Mutating a minibinder against a glutaredoxin domain

The target was a glutaredoxin domain-containing protein: MPKVTIYTTPTCVYCKMTKDFFKENNVTYEEKDVSVDAAARDEMVAKSNQMGVPVIDIDGELTIGFDKERILKLLNINK

The starting design was a minibinder of 92 residues: DLAEELIDLYRRAAGASPEERRRLRREARRVRRRLRAGGNPYRAILRYFRRRGLSEDEFWEIAASAPPRNEEQEVLFFDNQARLYGEYFPLQ

Modelled complex:
């Protein structure tokens, strides 16, 4: 199973959409709240070179925002 | 100031009728596009927060959302921004 990390804030609607999508597909993920965790915030900005959430890291491949098509491709989920 | 203009649109949307919210949403989308064309929209909004005495943590809580990717996301994004800015910056 791929290692999945998402960088979120508690008020981000796309972050909620992403987490709901992961639950629907039984994806295990680690969540980092950048609104209160300065180290996670710095990590996200350094990796993605931008400030928007969610940032979704699947085995080192980044997706910015809730791009369902790209996430499905990176998770190798087919129907 | 495009950031101030954008935030004012969100503040006005917080108490608006459904028809007025749709109008404000379209206008806010245009302002967001102009902010992106001018460089880094997050830094422009962060400057606005600093002028109002708000912390960087509050910026990350309210304003750090990635841009919407489709019309469904546009509606969800706008409604959420209107709610948050209405709570933090209510109109007088």
């Amino acid at each position: 199973m791929p290692k999945v990390t998402i960088y979120t804030t508690p008020t981000c609607v796309y972050c909620k959409m992403t987490k709901d999508f992961f639950k629907e597909n039984n994806v295990t993920y680690e969540e980092k709240d950048v609104s209160v965790d300065a180290a996670a915030r710095d990590e996200m900005v350094a990796k993605s070179n931008q400030m928007g959430v969610p940032v979704i890291d699947i085995d080192g491949e980044l997706t910015i925002g809730f791009d369902k098509e790209r996430i499905l491709k990176l998770l190798n989920i087919n129907k | 100031d495009l950031a101030e203009e954008l935030i004012d649109l969100y503040r006005r949307a917080a108490g608006a009728s459904p028809e007025e919210r749709r109008r404000l949403r379209r206008e806010a989308r245009r302002v967001r596009r102009r902010l992106r064309a001018g460089g880094n929209p997050y830094r422009a909004i962060l400057r606005y927060f600093r002028r109002r005495g708000l912390s960087e943590d509050e910026f990350w809580e309210i304003a750090a959302s990635a841009p919407p990717r489709n019309e469904e996301q546009e509606v969800l994004f706008f409604d959420n921004q209107a709610r948050l800015y209405g709570e933090y910056f209510p109109l007088q």

The site on the target took in a stretch from Thr11 to Met17, a patch including Val34, Arg41 and Met44, and loops carrying Met51 to Val53 and Gly65 to Asp67. The binder faced it mainly with its fourth and fifth helices and the loop between them. Every structure and every change in binding described here was computed from predicted interfaces, and none was measured. Each design was compared with the parent, the best design up to that point.

The first design put tyrosine in place of the binder's Phe77, which packed against the target's Tyr14. The modelled interaction was essentially unchanged, and the parent stayed. Tyrosine met Tyr14 too, so the ring probably did the work and the hydroxyl added little.

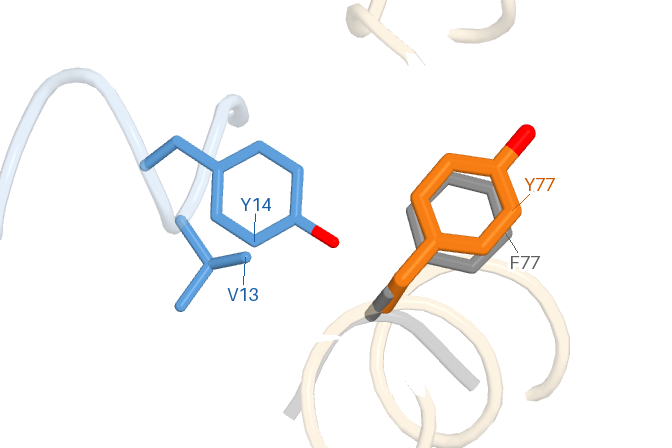
Tyrosine in place of Phe77 near the target's Val13 and Tyr14, with the old side chain gray, the new one orange and target residues blue. Dashes in these pictures mark polar contacts in a single prediction; the text goes by what most predictions agree on, which may be fewer bonds.

Next came phenylalanine in place of Glu56, a fourth-helix residue with no steady hold on the target. This design ranked lower and was dropped. The model could not place it reliably, and with no known contact to lose, the cause remained unclear.

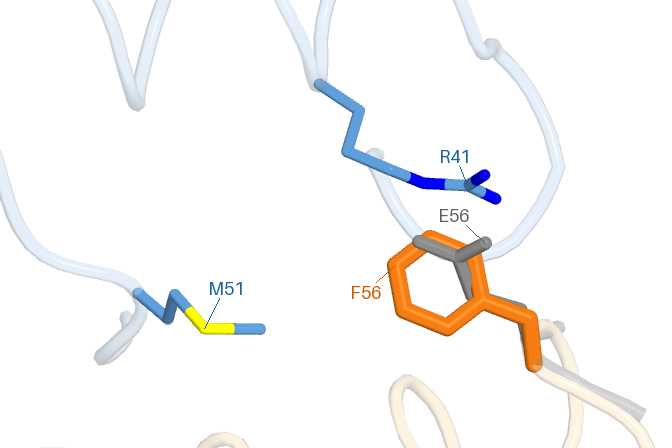
Phenylalanine in place of Glu56, with the target's Arg41 and Met51.

Then tyrosine went in place of Gln73, in the fifth helix. The glutamine lay against the target's Tyr14 and hydrogen-bonded to it through the binder's main chain, while its side chain bonded to the backbone of the target's Phe66. The result was inferior by the score and was set aside. Its pose was uncertain; perhaps a broad, stiff ring could not fit where a slender side chain had.

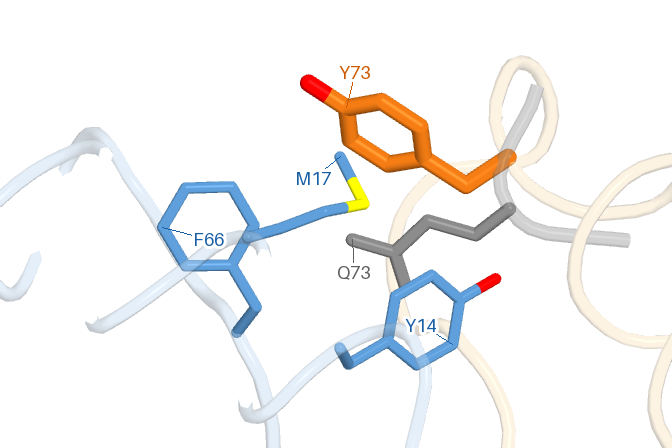
Tyrosine in place of Gln73, with the target's Tyr14, Met17 and Phe66.

The following design combined asparagine in place of Pro67 with glutamine in place of Asn80. The proline only grazed the target's Tyr14, while Asn80 packed on the target's Val13 and hydrogen-bonded to the backbone of Thr11. By the model, the pair was less likely to bind, and neither was kept. No dependable pose emerged. A looser loop or an overlong amide could have been responsible, but the two were never separated.

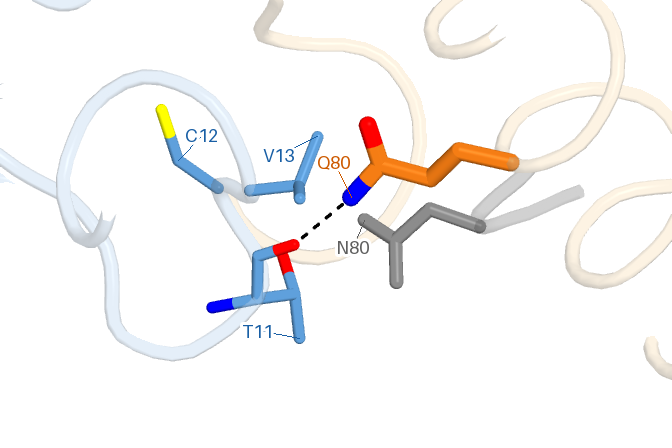
Glutamine in place of Asn80, with the target's Thr11, Cys12 and Val13.

Lysine was then tried in place of Glu61, which rested on the target's Thr11 and hydrogen-bonded to it through the binder's backbone. The modelled interaction got stronger, and this design became the parent. Lysine made the same contacts, so they did not explain the gain. The reversed charge may have suited the surroundings better.

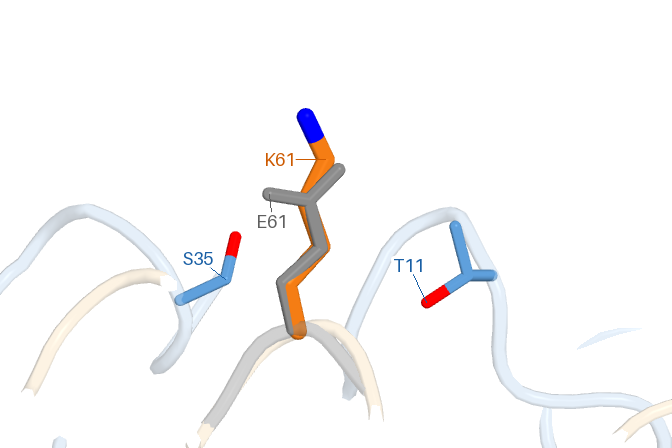
Lysine in place of Glu61, with the target's Thr11 and Ser35.

In the binder's loop, alanine went in place of Arg69, which packed against the target's Asp67 and formed a salt bridge with it. The design ranked lower, so arginine stayed. Alanine merely brushed the target's Phe66, and the binder's Lys61 stopped packing on Thr11. A methyl group probably lacked both the reach and the charge to engage the aspartate.

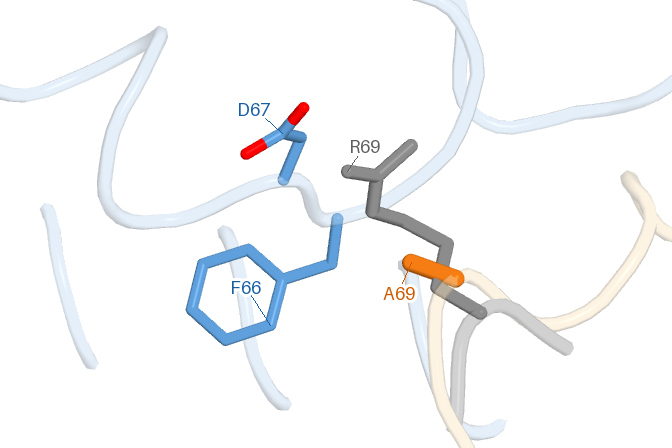
Alanine in place of Arg69, with the target's Phe66 and Asp67.

Earlier in that loop, histidine was put in place of Ser65, which made only faint contact with the target's Cys12, Tyr14, Gly52 and Val53. The design was about level by the score, and the parent was retained. Histidine did pack on Cys12, but any benefit may have been offset by the cost of burying a polar ring.

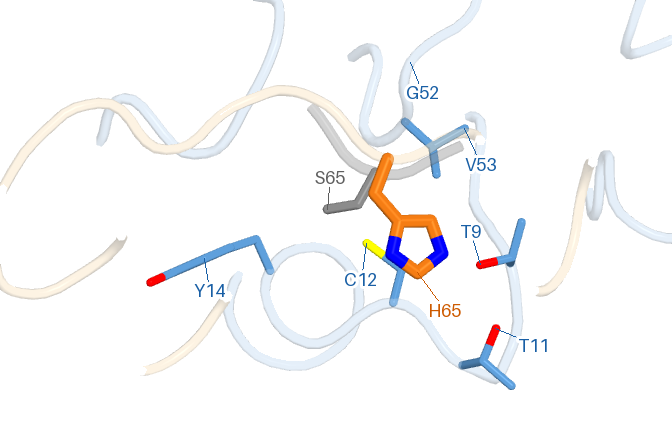
Histidine in place of Ser65, with target residues including Cys12, Tyr14, Gly52 and Val53.

Another design put isoleucine in place of the same lightly engaged Ser65. It was more likely to bind, by the model, and took over as parent. Isoleucine packed on both Cys12 and Tyr14 of the target, and the binder's Asn80 gained a hydrogen bond to the backbone of the target's Val13. A branched hydrocarbon seemed well matched to the space between a sulfur and an aromatic ring.

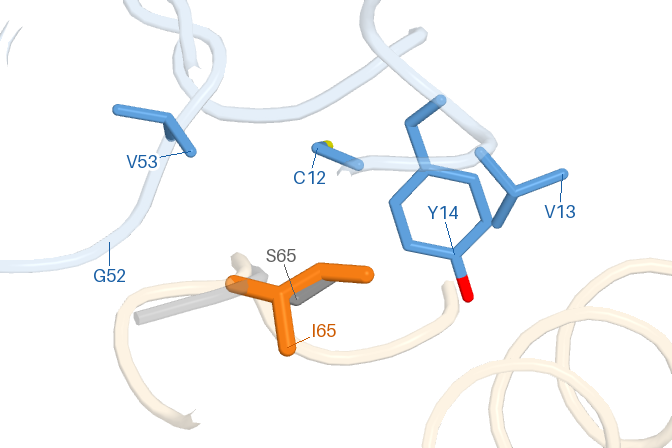
Isoleucine in place of Ser65, with the target's Cys12, Val13, Tyr14, Gly52 and Val53.

Methionine came next, in place of Gln73, the residue linking the target's Tyr14 and Phe66. This design was superior by the score and was carried forward. The side-chain hydrogen bond disappeared, but methionine kept the main-chain bond to Tyr14 and packed on both aromatic residues. Being nonpolar and flexible, it could presumably settle between them in a way tyrosine could not.

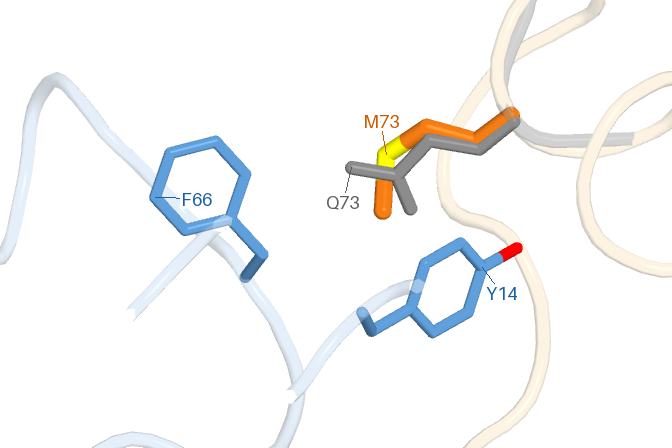
Methionine in place of Gln73, with the target's Tyr14 and Phe66.

Then asparagine went in place of Ala64, a loop residue joined backbone to backbone with the target's Val53. The modelled interaction got much weaker, and the mutation was discarded. Asparagine kept that bond and added one to the backbone of the target's Met51. Elsewhere, though, the binder's Lys61 lost its packing on Thr11, and Asn80 lost its bond to Val13. The larger side chain may have nudged the binder out of position, costing more than the new bond repaid.

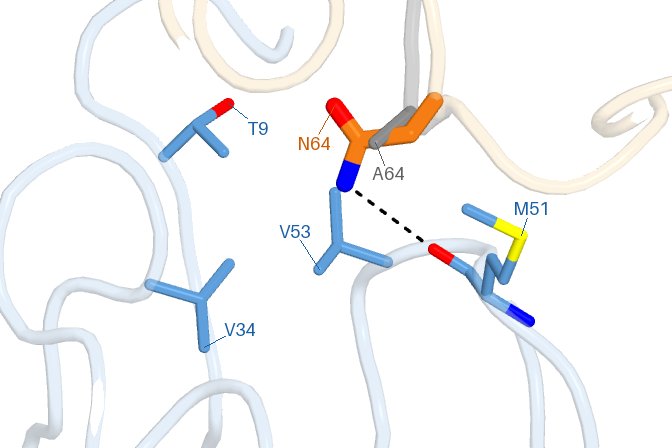
Asparagine in place of Ala64, with the target's Thr9, Val34, Met51 and Val53.

Threonine was tried in place of Ile65, which sat against the target's Cys12 and Tyr14. It ranked lower, and isoleucine remained. Threonine touched the same residues, but the bond from the binder's Asn80 to the target's Val13 vanished. Branching alone was apparently insufficient, and isoleucine's larger nonpolar surface probably mattered.

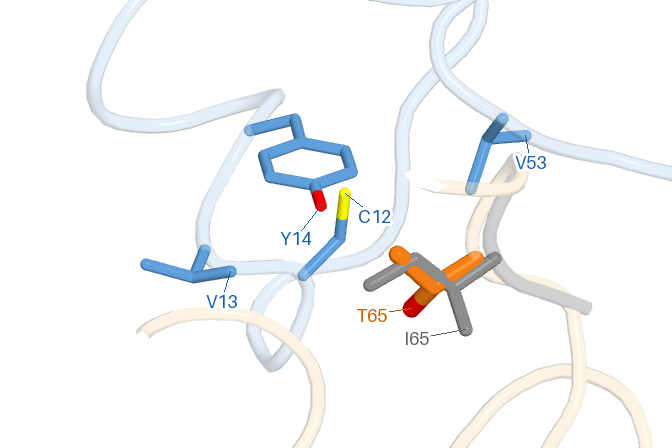
Threonine in place of Ile65, with the target's Cys12, Val13, Tyr14 and Val53.

The next design paired glutamate in place of Leu54 with aspartate in place of Glu74. The leucine, in a loop, had no lasting target contact, and Glu74 only skimmed the target's Tyr14. Together the mutations were superior by the score, and both entered the parent. Neither new residue engaged the target any more than the old one, so the contacts offered no explanation, and neither mutation could be credited alone.

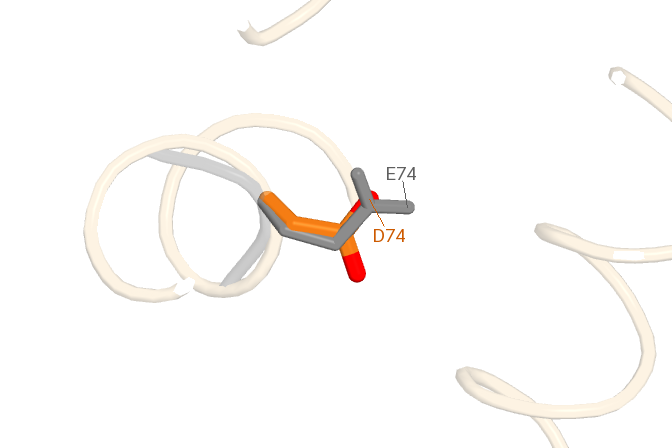
Aspartate in place of Glu74, with no target residue near enough to be drawn.

Further along the fifth helix, threonine went in place of Leu84, which packed on the target's Thr11. The design was far less likely to bind, by the model, and was rejected. Its position on the target could not be predicted with confidence. Threonine is shorter, more polar and less at home in a helix, so it may have undermined both the contact and its support.

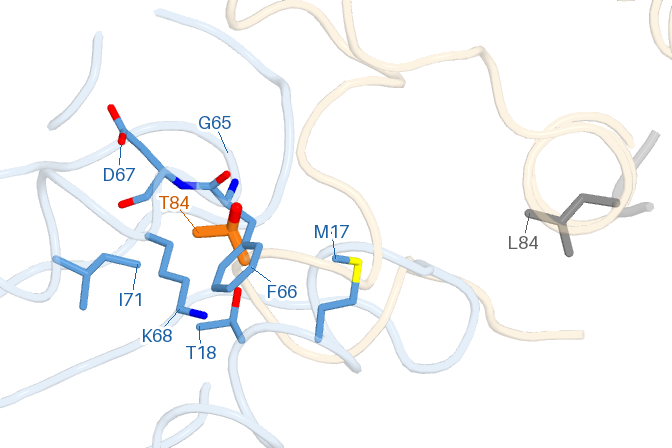
Threonine in place of Leu84, overlaid on the parent's pose, with target residues including Met17, Phe66 and Asp67.

In the same helix, asparagine was put in place of Leu76, which covered the target's Val13 and Met17. This design ranked far lower, and leucine was kept. Asparagine still reached Met17 but lost Val13. A polar amide was likely a poor partner for these greasy side chains.

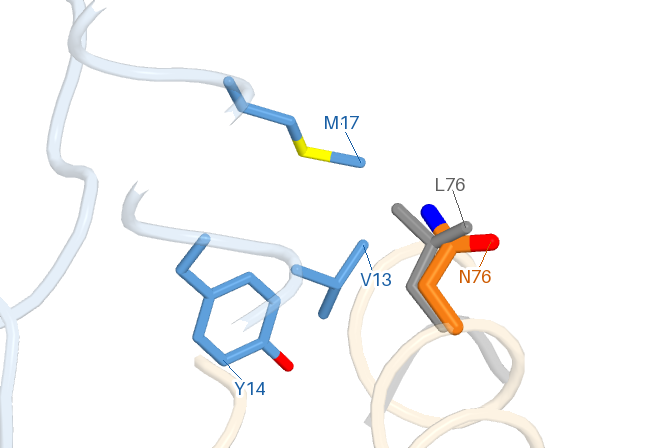
Asparagine in place of Leu76, with the target's Val13, Tyr14 and Met17.

Back in the loop, leucine went in place of Pro68, which lay just within reach of the target's Tyr14. The design was markedly inferior by the score and went no further. Leucine packed on the target's Tyr14, Gly65 and Phe66, and the binder's Ala66 gained contact with Gly52. However, the binder's Arg69 no longer packed on Asp67, nor Met73 on Phe66. Leucine may have crowded out its neighbors, or the loop may have needed proline's stiffness.

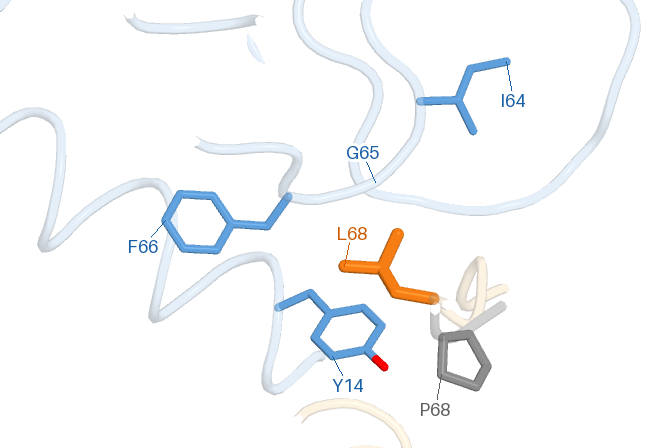
Leucine in place of Pro68, with the target's Tyr14, Ile64, Gly65 and Phe66.

Methionine was also tried in place of Trp60, whose rings spread across the target's Val34, Arg41, Met44 and Met51. The modelled interaction got far weaker, so the parent stood. The model found no trustworthy arrangement for this complex. A thin, flexible chain probably could not fill a patch that had held a broad indole.

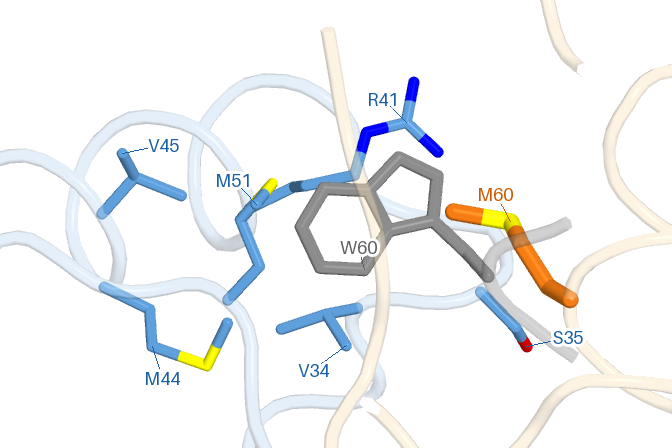
Methionine in place of Trp60, with the target's Val34, Ser35, Arg41, Met44, Val45 and Met51.

The best design overall was therefore the one carrying Glu54, Lys61, Ile65, Met73 and Asp74. It ranked far higher than the start, and its interface was predicted with confidence.

Its sequence was: DLAEELIDLYRRAAGASPEERRRLRREARRVRRRLRAGGNPYRAILRYFRRRGESEDEFWKIAAIAPPRNEEMDVLFFDNQARLYGEYFPLQ

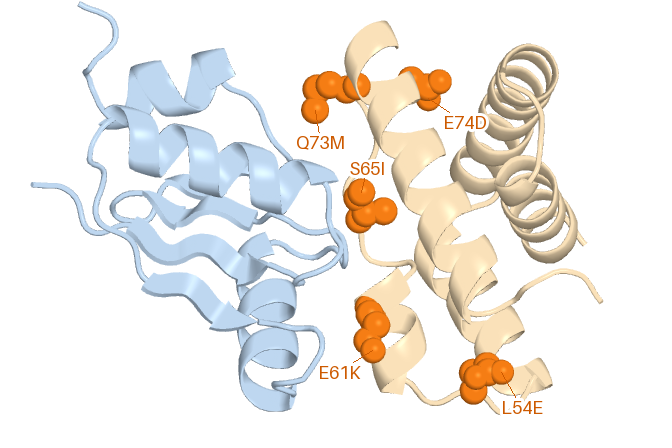
The final complex, with the target pale blue, the binder pale orange and the side chains that differ from the start as orange spheres.

So what did this target want from a binder? The predictions favored well-fitted nonpolar side chains: a broad tryptophan at binder position 60 against the target's Met44 and Met51 patch, isoleucine at 65 against Cys12 and Tyr14, and flexible methionine at 73 against Tyr14 and Phe66. They favored leucines at 76 and 84, over the target's Val13 and Met17 and its Thr11 respectively, and accepted either phenylalanine or tyrosine at 77.

Around that packing, they favored lysine at 61, arginine at 69 facing the target's Asp67, and a loop with small Ala64 and rigid Pro68, in which Ala64 and Ala66 bonded to the backbone of the target's Val53. The binder's Asn80 held the target's backbone at Thr11 and Val13, though it was never tested alone. The predictions argued against shorter, polar replacements for the packing residues, aromatic rings at 56 and 73, and extra bulk at 64 or 68, where new contacts came at the expense of existing ones.